# Binding a charged helix and its neighbouring loops in an SMP domain-containing protein

A surface rich in arginine, lysine and glutamate is comfortable in water, and a binder has to repay the cost of displacing that water. This is the problem posed by our target, an SMP domain-containing protein from asterids, where the site mixes charged and aliphatic side chains across helices and loops. Every structure and every effect on binding described here is predicted by computation rather than measured.

Target sequence: MSQEQPRREEAEQEHKSIKDVQESSLARKKAVAESIGGQVHGKDRKQVSSESVSGRANITIGEALEATVVTAGSRPVDYSDAAAIQAAEVRATGRTNIIPGGVAAAAQSAATRNARLTKEEEKTKLAEILAEASSKLPSDKPVTRKDAEGVIGAELRNDPNLCTRPGGVAASIAAAARLNQTNTTSSTKNDDNILKQKLN

Starting design, a 77-residue minibinder: MSEEEKLEKMLDVVEEYEEEFSDEMVDIIRDVLELAEERGISLEQVVKTIRGWLENNPDYSEEQREFLLKLLEIAEQ

Predicted complex (target, then binder):
């Protein structure tokens, strides 16, 4: 039972390290926040991005929403935020409607309430809505490019100036989609030159 | 060409793409252009919105990229 199986315990520890969700999740959320900007401390991610990112679970919609706490958490919830959060939630759950009492419902209530307030300090902030979003979603999934398009569209359409908020919900979802796509394609590093030609 | 004429030509391009290419991005851009017209949002802001999407968001299909660049070409005439 004991000492004869240290390698099996290490293999299970490897699985448990992968399932050490809170630390891996924090790293993924930090990666999203750093990708958006406002990065003060540059981490050396050369080796990590080529191997560790490929070996990790992709960033989920809930994790991207939580990353927004870092990049925009002190900002009051407005209607474009609520629309973006709704688009994200329905994509995470696969439902056609928001979850009663869920993240999108709270965001919509906050946006409506905030629209009636004049003092910024009284307004509900994004951090209050998006903290622990992964736990609040009844189901979740990795962010895809199509998810990012939908969330960007929702935020754009519902902004008075037809733009996304810097560091906001759409920005975090788009960053997560970009990081997830890089994770998928990292095994073909040398095709980068061909992609650049097509983009130009 | 006036900004209104440019927006109208951009909407014409949207209609051409909708007939041949069913894509959520085309739908979103249609809404953006129509709302910009309705709300009096400047063409400069619309261009900034489109360029921001191209520069800061996930890679696009070749058709999506061509669509957006064609709109920008009209706006910059």
């Amino acid at each position: 039972m004991s000492q004869e199986q240290p390698r099996r315990e290490e293999a299970e520890q490897e699985h448990k390290s992968i399932k050490d969700v809170q630390e891996s999740s924090l790293a993924r959320k930090k990666a999203v926040a750093e990708s958006i900007g406002g990065q003060v401390h540059g981490k050396d991610r050369k080796q990590v991005s080529s191997e560790s990112v490929s070996g990790r679970a992709n960033i989920t919609i809930g994790e991207a929403l939580e990353a927004t706490v870092v990049t925009a958490g002190s900002r009051p919830v407005d209607y474009s935020d609520a629309a973006a959060i709704q688009a994200a939630e329905v994509r995470a759950t696969g439902r056609t409607n928001i979850i009663p009492g869920g993240v999108a419902a709270a965001a919509q209530s906050a946006a409506t309430r905030n629209a009636r307030l004049t003092k910024e300090e009284e307004k509900t902030k994004l951090a209050e809505i998006l903290a622990e979003a992964s736990s609040k979603l009844p189901s979740d999934k990795p962010v895809t490019r199509k998810d990012a398009e939908g969330v960007i569209g929702a935020e754009l359409r519902n902004d008075p100036n037809l733009c996304t908020r810097p560091g906001g919900v759409a920005a975090s979802i788009a960053a997560a989609a970009r990081l997830n796509q890089t994770n998928t394609t990292s095994s073909t590093k040398n095709d980068d030159n061909i992609l650049k030609q097509k983009l130009n | 060409m006036s900004e209104e004429e440019k927006l109208e030509k951009m909407l014409d391009v949207v209609e051409e793409y909708e007939e041949e290419f069913s894509d959520e991005m085309v739908d979103i851009i249609r809404d953006v252009l129509e709302l910009a017209e309705e709300r009096g949002i400047s063409l400069e802001q619309v261009v900034k919105t489109i360029r921001g999407w191209l520069e800061n968001n996930p890679d696009y299909s070749e058709e999506q990229r061509e669509f957006l660049l064609k709109l920008l070409e009209i706006a910059e005439q």

At the outset, the binder's second and third helices lie against a target helix bearing I152, G153, L156 and R157, and against the following loop around L162. Target R91, R145, K146 and E149 form a charged rim. Substitutions are always in the binder, and any residue numbered above 77 is the target's.

## The target helix and its rim

The first variant, R65D in the binder's fourth helix, is expected to hurt binding. The arginine only grazes target K198 and L199, and the aspartate finds no lasting partner. Elsewhere, binder V32 comes off L156 and L162, and Q64 loses its hydrogen bond to E149, so the charge reversal may act indirectly. The starting design remains the running best.

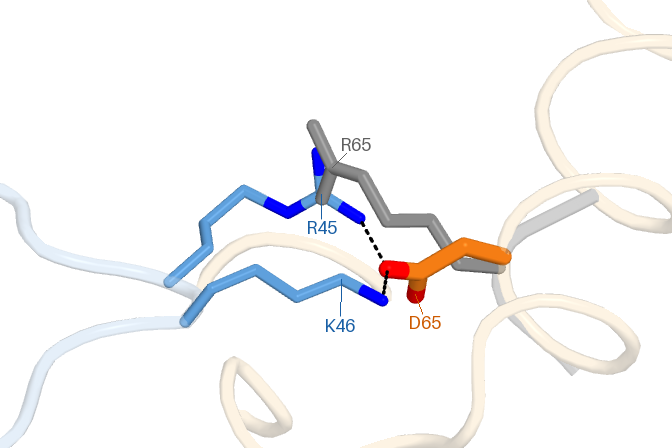
R65D near target R45 and K46, with the old binder laid onto the new pose, the old side chain gray, the new one orange and target residues blue. In every panel, a dashed line is a polar contact in that particular model; the text goes by what most predictions agree on, which may be fewer bonds.

With Q45M, W53S and D59Y together, predicted affinity is lower. The new loop tyrosine rests against target R145 and Q181, but methionine 45 makes no stable contact, and serine 53 gives up the tryptophan's packing against I152 and L156. Uncovering that aliphatic patch is a plausible cost, although the substitutions cannot be separated.

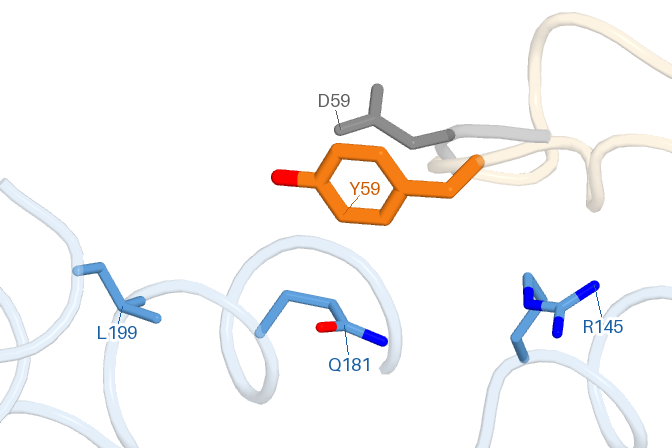
D59Y with target R145, Q181 and L199.

The combination of E20K, S22E and I41V is expected to help, and it becomes the running best. Positions 20 and 22 have no steady hold on the target before or after. In the loop between the second and third helices, valine 41 keeps the isoleucine's contact with target L162 and drops the one with N161. These contacts do not explain the gain.

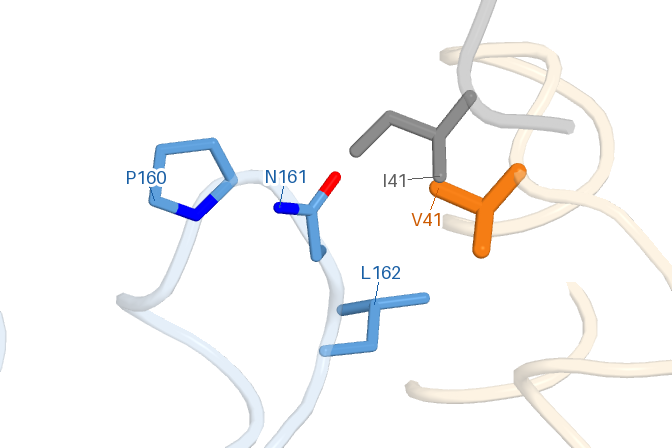
I41V with target P160, N161 and L162.

Next, Q45L, W53V and S61Y lower the predicted affinity and are set aside. Leucine 45 meets target N161 and tyrosine 61 meets R145, but valine 53 scarcely reaches I152 and L156, which the tryptophan covers along with E149. Binder L35 also loses R157, and V41 loses L162. Being hydrophobic may not suffice at position 53 if the side chain is short.

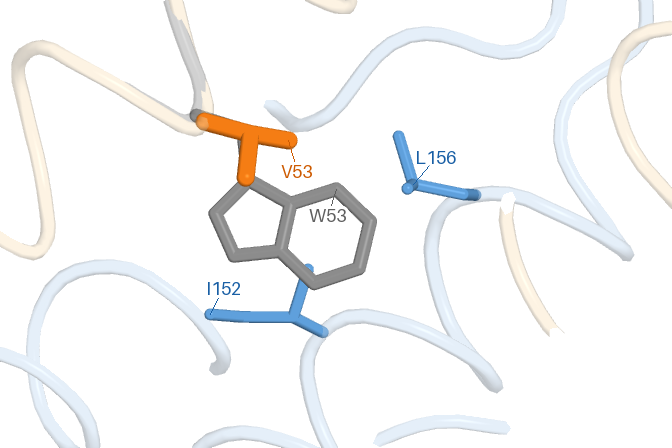
W53V with target I152 and L156, the old binder laid onto the new pose.

## Around target L162, and the binder's fourth helix

V41W, L54W and L69W are together expected to hurt badly. The variant cannot be placed reliably on the target, so its contacts cannot be interpreted. Of the replaced residues only V41 has a steady target contact, which makes crowding beside L162 a reasonable suspicion, though the other tryptophans could disturb the binder's own fold.

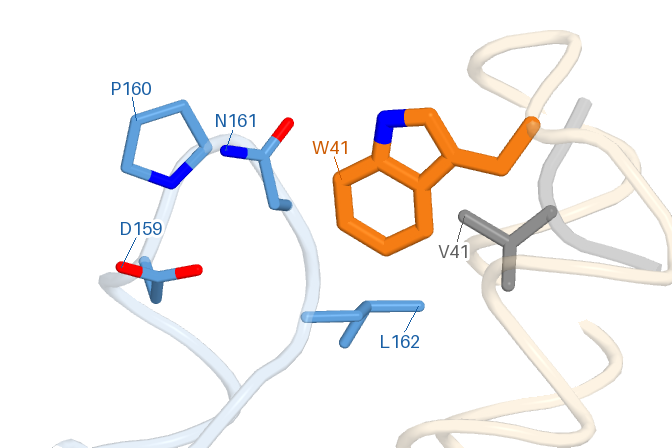
V41W with target D159, P160, N161 and L162.

For A36L, V41A and E76R, predicted affinity is much lower. Alanine 41 no longer reaches target L162, leucine 36 now leans on it from the second helix, and position 76 stays out of the interface. New contacts appear elsewhere, but L162 loses both its packing with binder V32 and its backbone hydrogen bond with T49. The fit around this leucine seems to depend on where the bulk comes from.

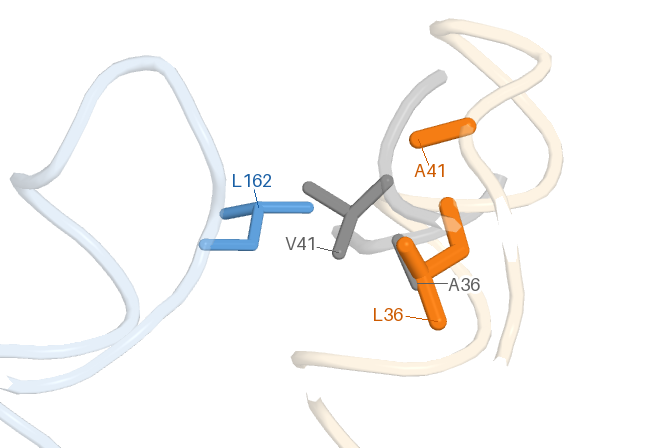
V41A and A36L with target L162, the old binder laid onto the new pose.

L69G alone leaves predicted affinity essentially unchanged and is not kept. Neither residue makes a lasting target contact from this position in the fourth helix. Glycine generally destabilizes helices, but no such cost is apparent in the modelled binding.

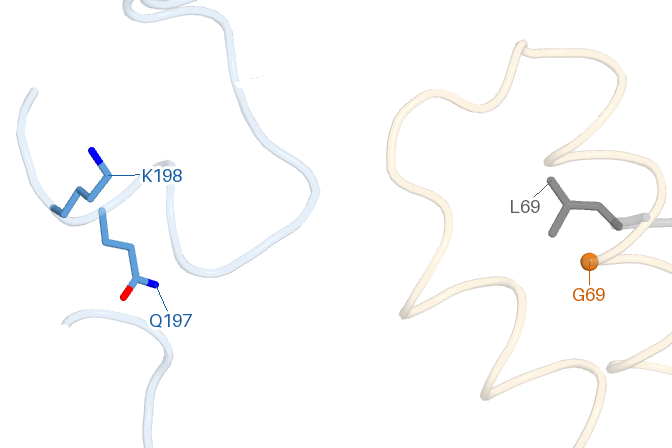
L69G with target Q197 and K198.

T49I, in the third helix, is expected to help and joins the running best. Threonine lies against target L156 and hydrogen-bonds to the backbone of L162, whereas isoleucine gives up that bond and packs against both leucines. The binder also shifts: Q45 takes over the bond to the L162 backbone and D59 forms a salt bridge with R145, while I28, V32 and W53 lose some packing. The credit belongs to this one substitution, probably because an aliphatic side chain suits the space between the leucines.

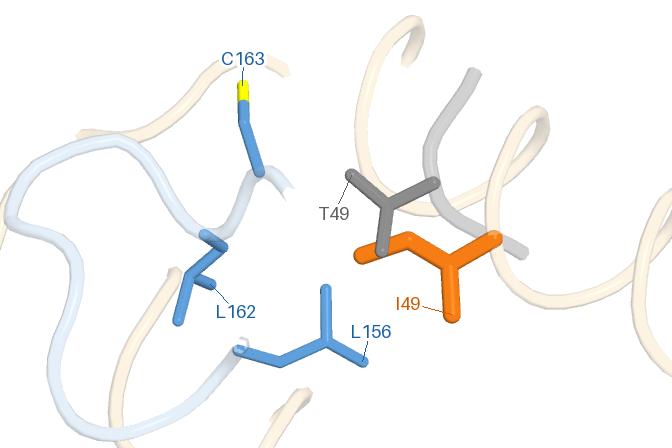
T49I with target L156, L162 and C163.

Predicted affinity falls sharply with A36M, Q45Y and P58N, and no trustworthy pose emerges. In the running best, Q45 bonds to the backbone of target L162, A36 just brushes that leucine, and P58 brushes N200. Larger side chains at 36 and 45 might overfill the space by the target loop, and removing the proline might loosen a binder loop.

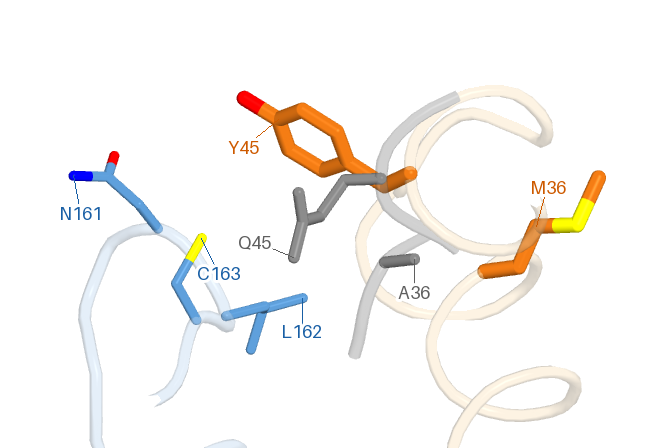
Q45Y and A36M with target N161, L162 and C163.

The variant carrying L35K, S42P and Q45N is expected to bind much more weakly. Leucine 35, in the second helix, spans target R157 and L162, while lysine keeps only R157 and brings a positive charge toward it. Position 42 remains out of contact, and asparagine 45 bonds to the backbone of N161 instead of L162. The lysine is the likeliest culprit, though the proline could strain its loop.

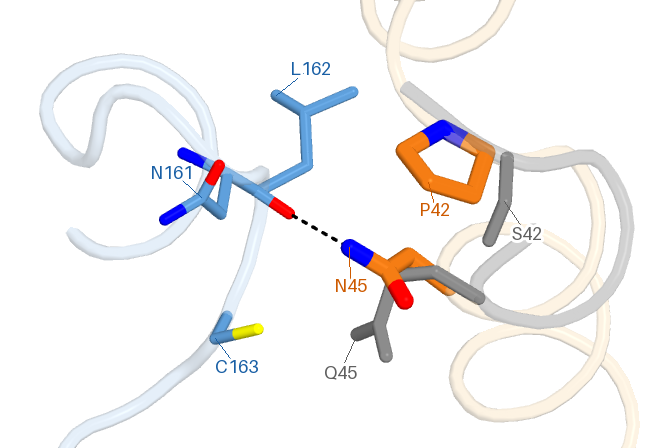
Q45N and S42P with target N161, L162 and C163.

## The target's C-terminal stretch and the patch at I152

With F21Y, I28V and Q45N, predicted affinity is higher, and all three are carried forward. In a shifted pose, tyrosine 21 reaches target L195, where phenylalanine has no steady contact. Valine 28 sits over G153, whose lack of a side chain lets a helix approach closely, while the isoleucine lay against E149. Asparagine 45 bonds to the N161 backbone and rests on C163. Since Q45N also occurs in the preceding variant, that loss more likely comes from its companions.

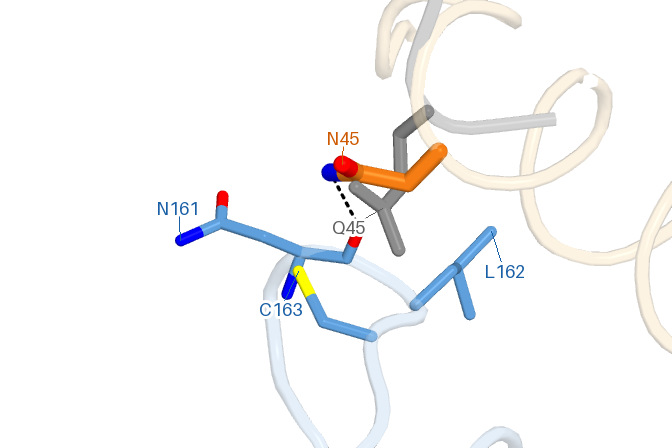
Q45N with target N161, L162 and C163, the old binder laid onto the new pose.

E15K is expected to make little difference, and the running best stands. Neither glutamate nor lysine engages the target from this spot on the first helix, which would explain why a full charge reversal is tolerated.

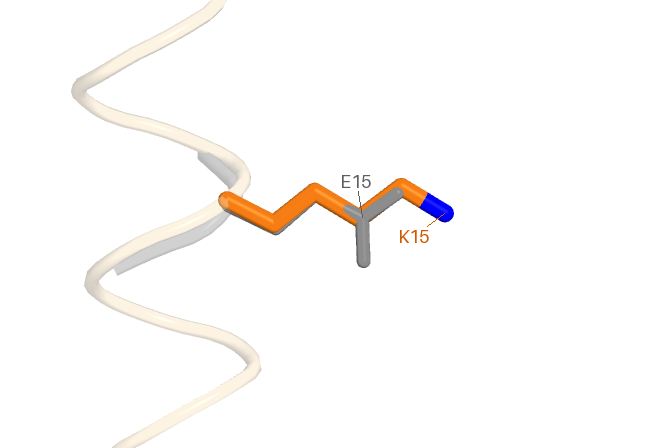
E15K, with no target residue near enough to be drawn.

D23S, W53F and Q64L raise the predicted affinity and give a new running best. Serine 23 removes a negative charge from beside target E149, phenylalanine 53 keeps the tryptophan's contact with I152 while leaving E149, and leucine 64 trades a glancing contact with R145 for packing against N193. Binder E18 and E22 also engage K196, although V32 leaves L156 and L162. Reduced repulsion and a fuller grip on the C-terminal stretch could both contribute.

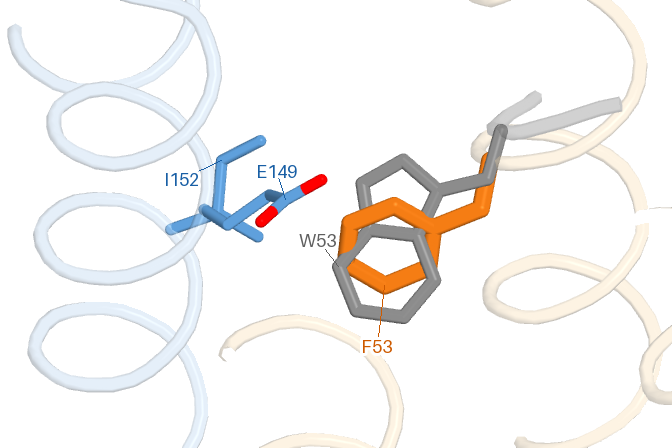
W53F with target E149 and I152.

The single substitution F53N is expected to hurt severely. The phenyl ring lies against target I152, which the small, polar asparagine hardly touches. Binder E24 also loses its packing with G150, and Y60 with E149. This is the cleanest evidence that position 53 needs a large nonpolar surface, and it agrees with the earlier serine and valine variants.

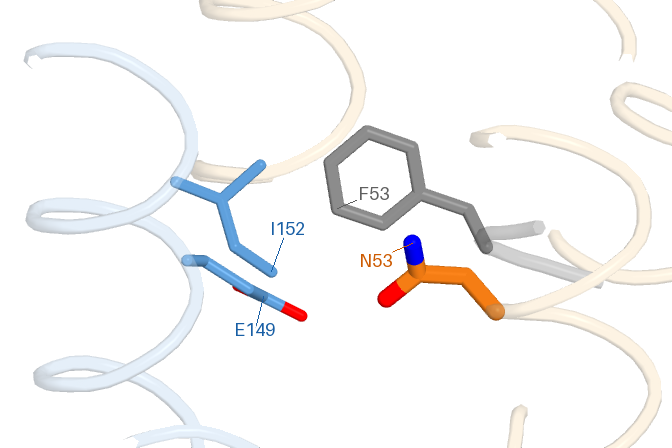
F53N with target E149 and I152.

## The binder's second helix and nearby loops

Combining L35E, R39F and D59N gives a far lower predicted affinity, with no dependable pose. In the running best, L35 covers target R157 and L162, R39 hydrogen-bonds to the backbone of R157 and D159, and D59 pairs with R145. Glutamate is costly to bury, a phenyl ring cannot donate those bonds, and asparagine lacks the charge, so any of the three could contribute.

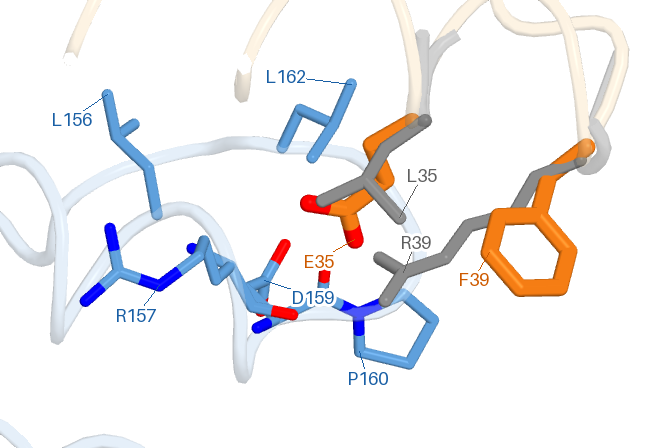
R39F and L35E with target L156, R157, D159, P160 and L162, the variant laid onto the earlier design's pose.

V28L, F53R and Y60D are expected to hurt a great deal. Leucine 28 adds target R157 to its contact with G153. Arginine 53 pairs with E149 but abandons I152 and approaches the like charge of R145. Aspartate 60 pairs with R145 at the price of the tyrosine's packing and its hydrogen bond to E149. The binder shifts, losing contacts with K196 and the salt bridge from E24 to R91. The new ion pairs apparently cannot repay those losses.

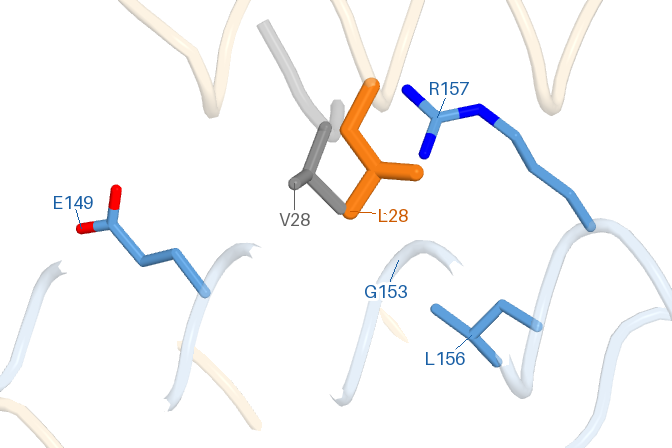
V28L with target E149, G153, L156 and R157.

With E19Y, E22W and L35V, predicted affinity drops steeply. Neither aromatic residue finds a stable partner, whereas E19 skims target K196 and K198, and E22 packs against K196 and pairs backbone to backbone with I194. Valine 35 retains L162 but loses R157. The pose moves, and binder E18 lets go of K196, so damage at either patch could account for the result.

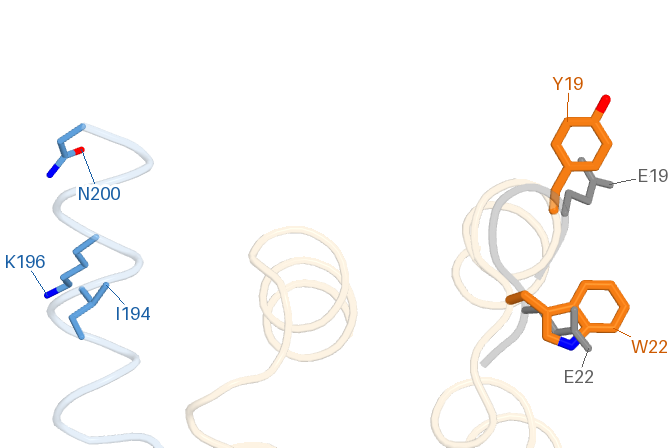
E22W and E19Y with target I194, K196 and N200.

## The interface as a whole

The best design overall is the one completed by D23S, W53F and Q64L, which also carries E20K, F21Y, S22E, I28V, I41V, Q45N and T49I. Its predicted affinity is far higher than the starting design's, and its interface is modelled with confidence.

Final sequence: MSEEEKLEKMLDVVEEYEEKYESEMVDVIRDVLELAEERGVSLENVVKIIRGFLENNPDYSEELREFLLKLLEIAEQ

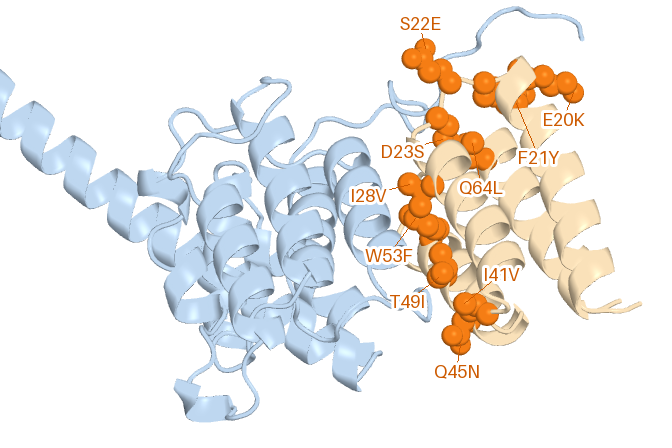
The whole final complex, with the target pale blue, the binder pale orange and side chains that differ from the start as orange spheres.

The predictions favor a binder that covers the target's aliphatic residues with well-fitted nonpolar side chains. Single substitutions support an aromatic ring at 53 against I152, and isoleucine at 49 against L156 and L162. Combined substitutions suggest leucine at 35 across R157 and L162, and valine at both 28 and 41, against G153 and L162 respectively.

Around this core, the predictions favor hydrogen bonds to the target's backbone, from binder R39 and N45 on one side and from the main chain of residues 20 and 22 on the other, with Y21 and L64 resting on L195 and N193. Binder E24, D31 and D59 pair with target R91, R157 and R145, Y60 bonds to E149, and a neutral residue at 23 avoids repelling that glutamate.

They disfavor small or polar residues at 53 and aspartate at 65. Less directly, they argue against charged or shorter residues at 35, very large or very small ones at 41, extra bulk at 36, and large hydrophobic ones at 45. In these models, new contacts at the rim do not make up for uncovering I152 or L162.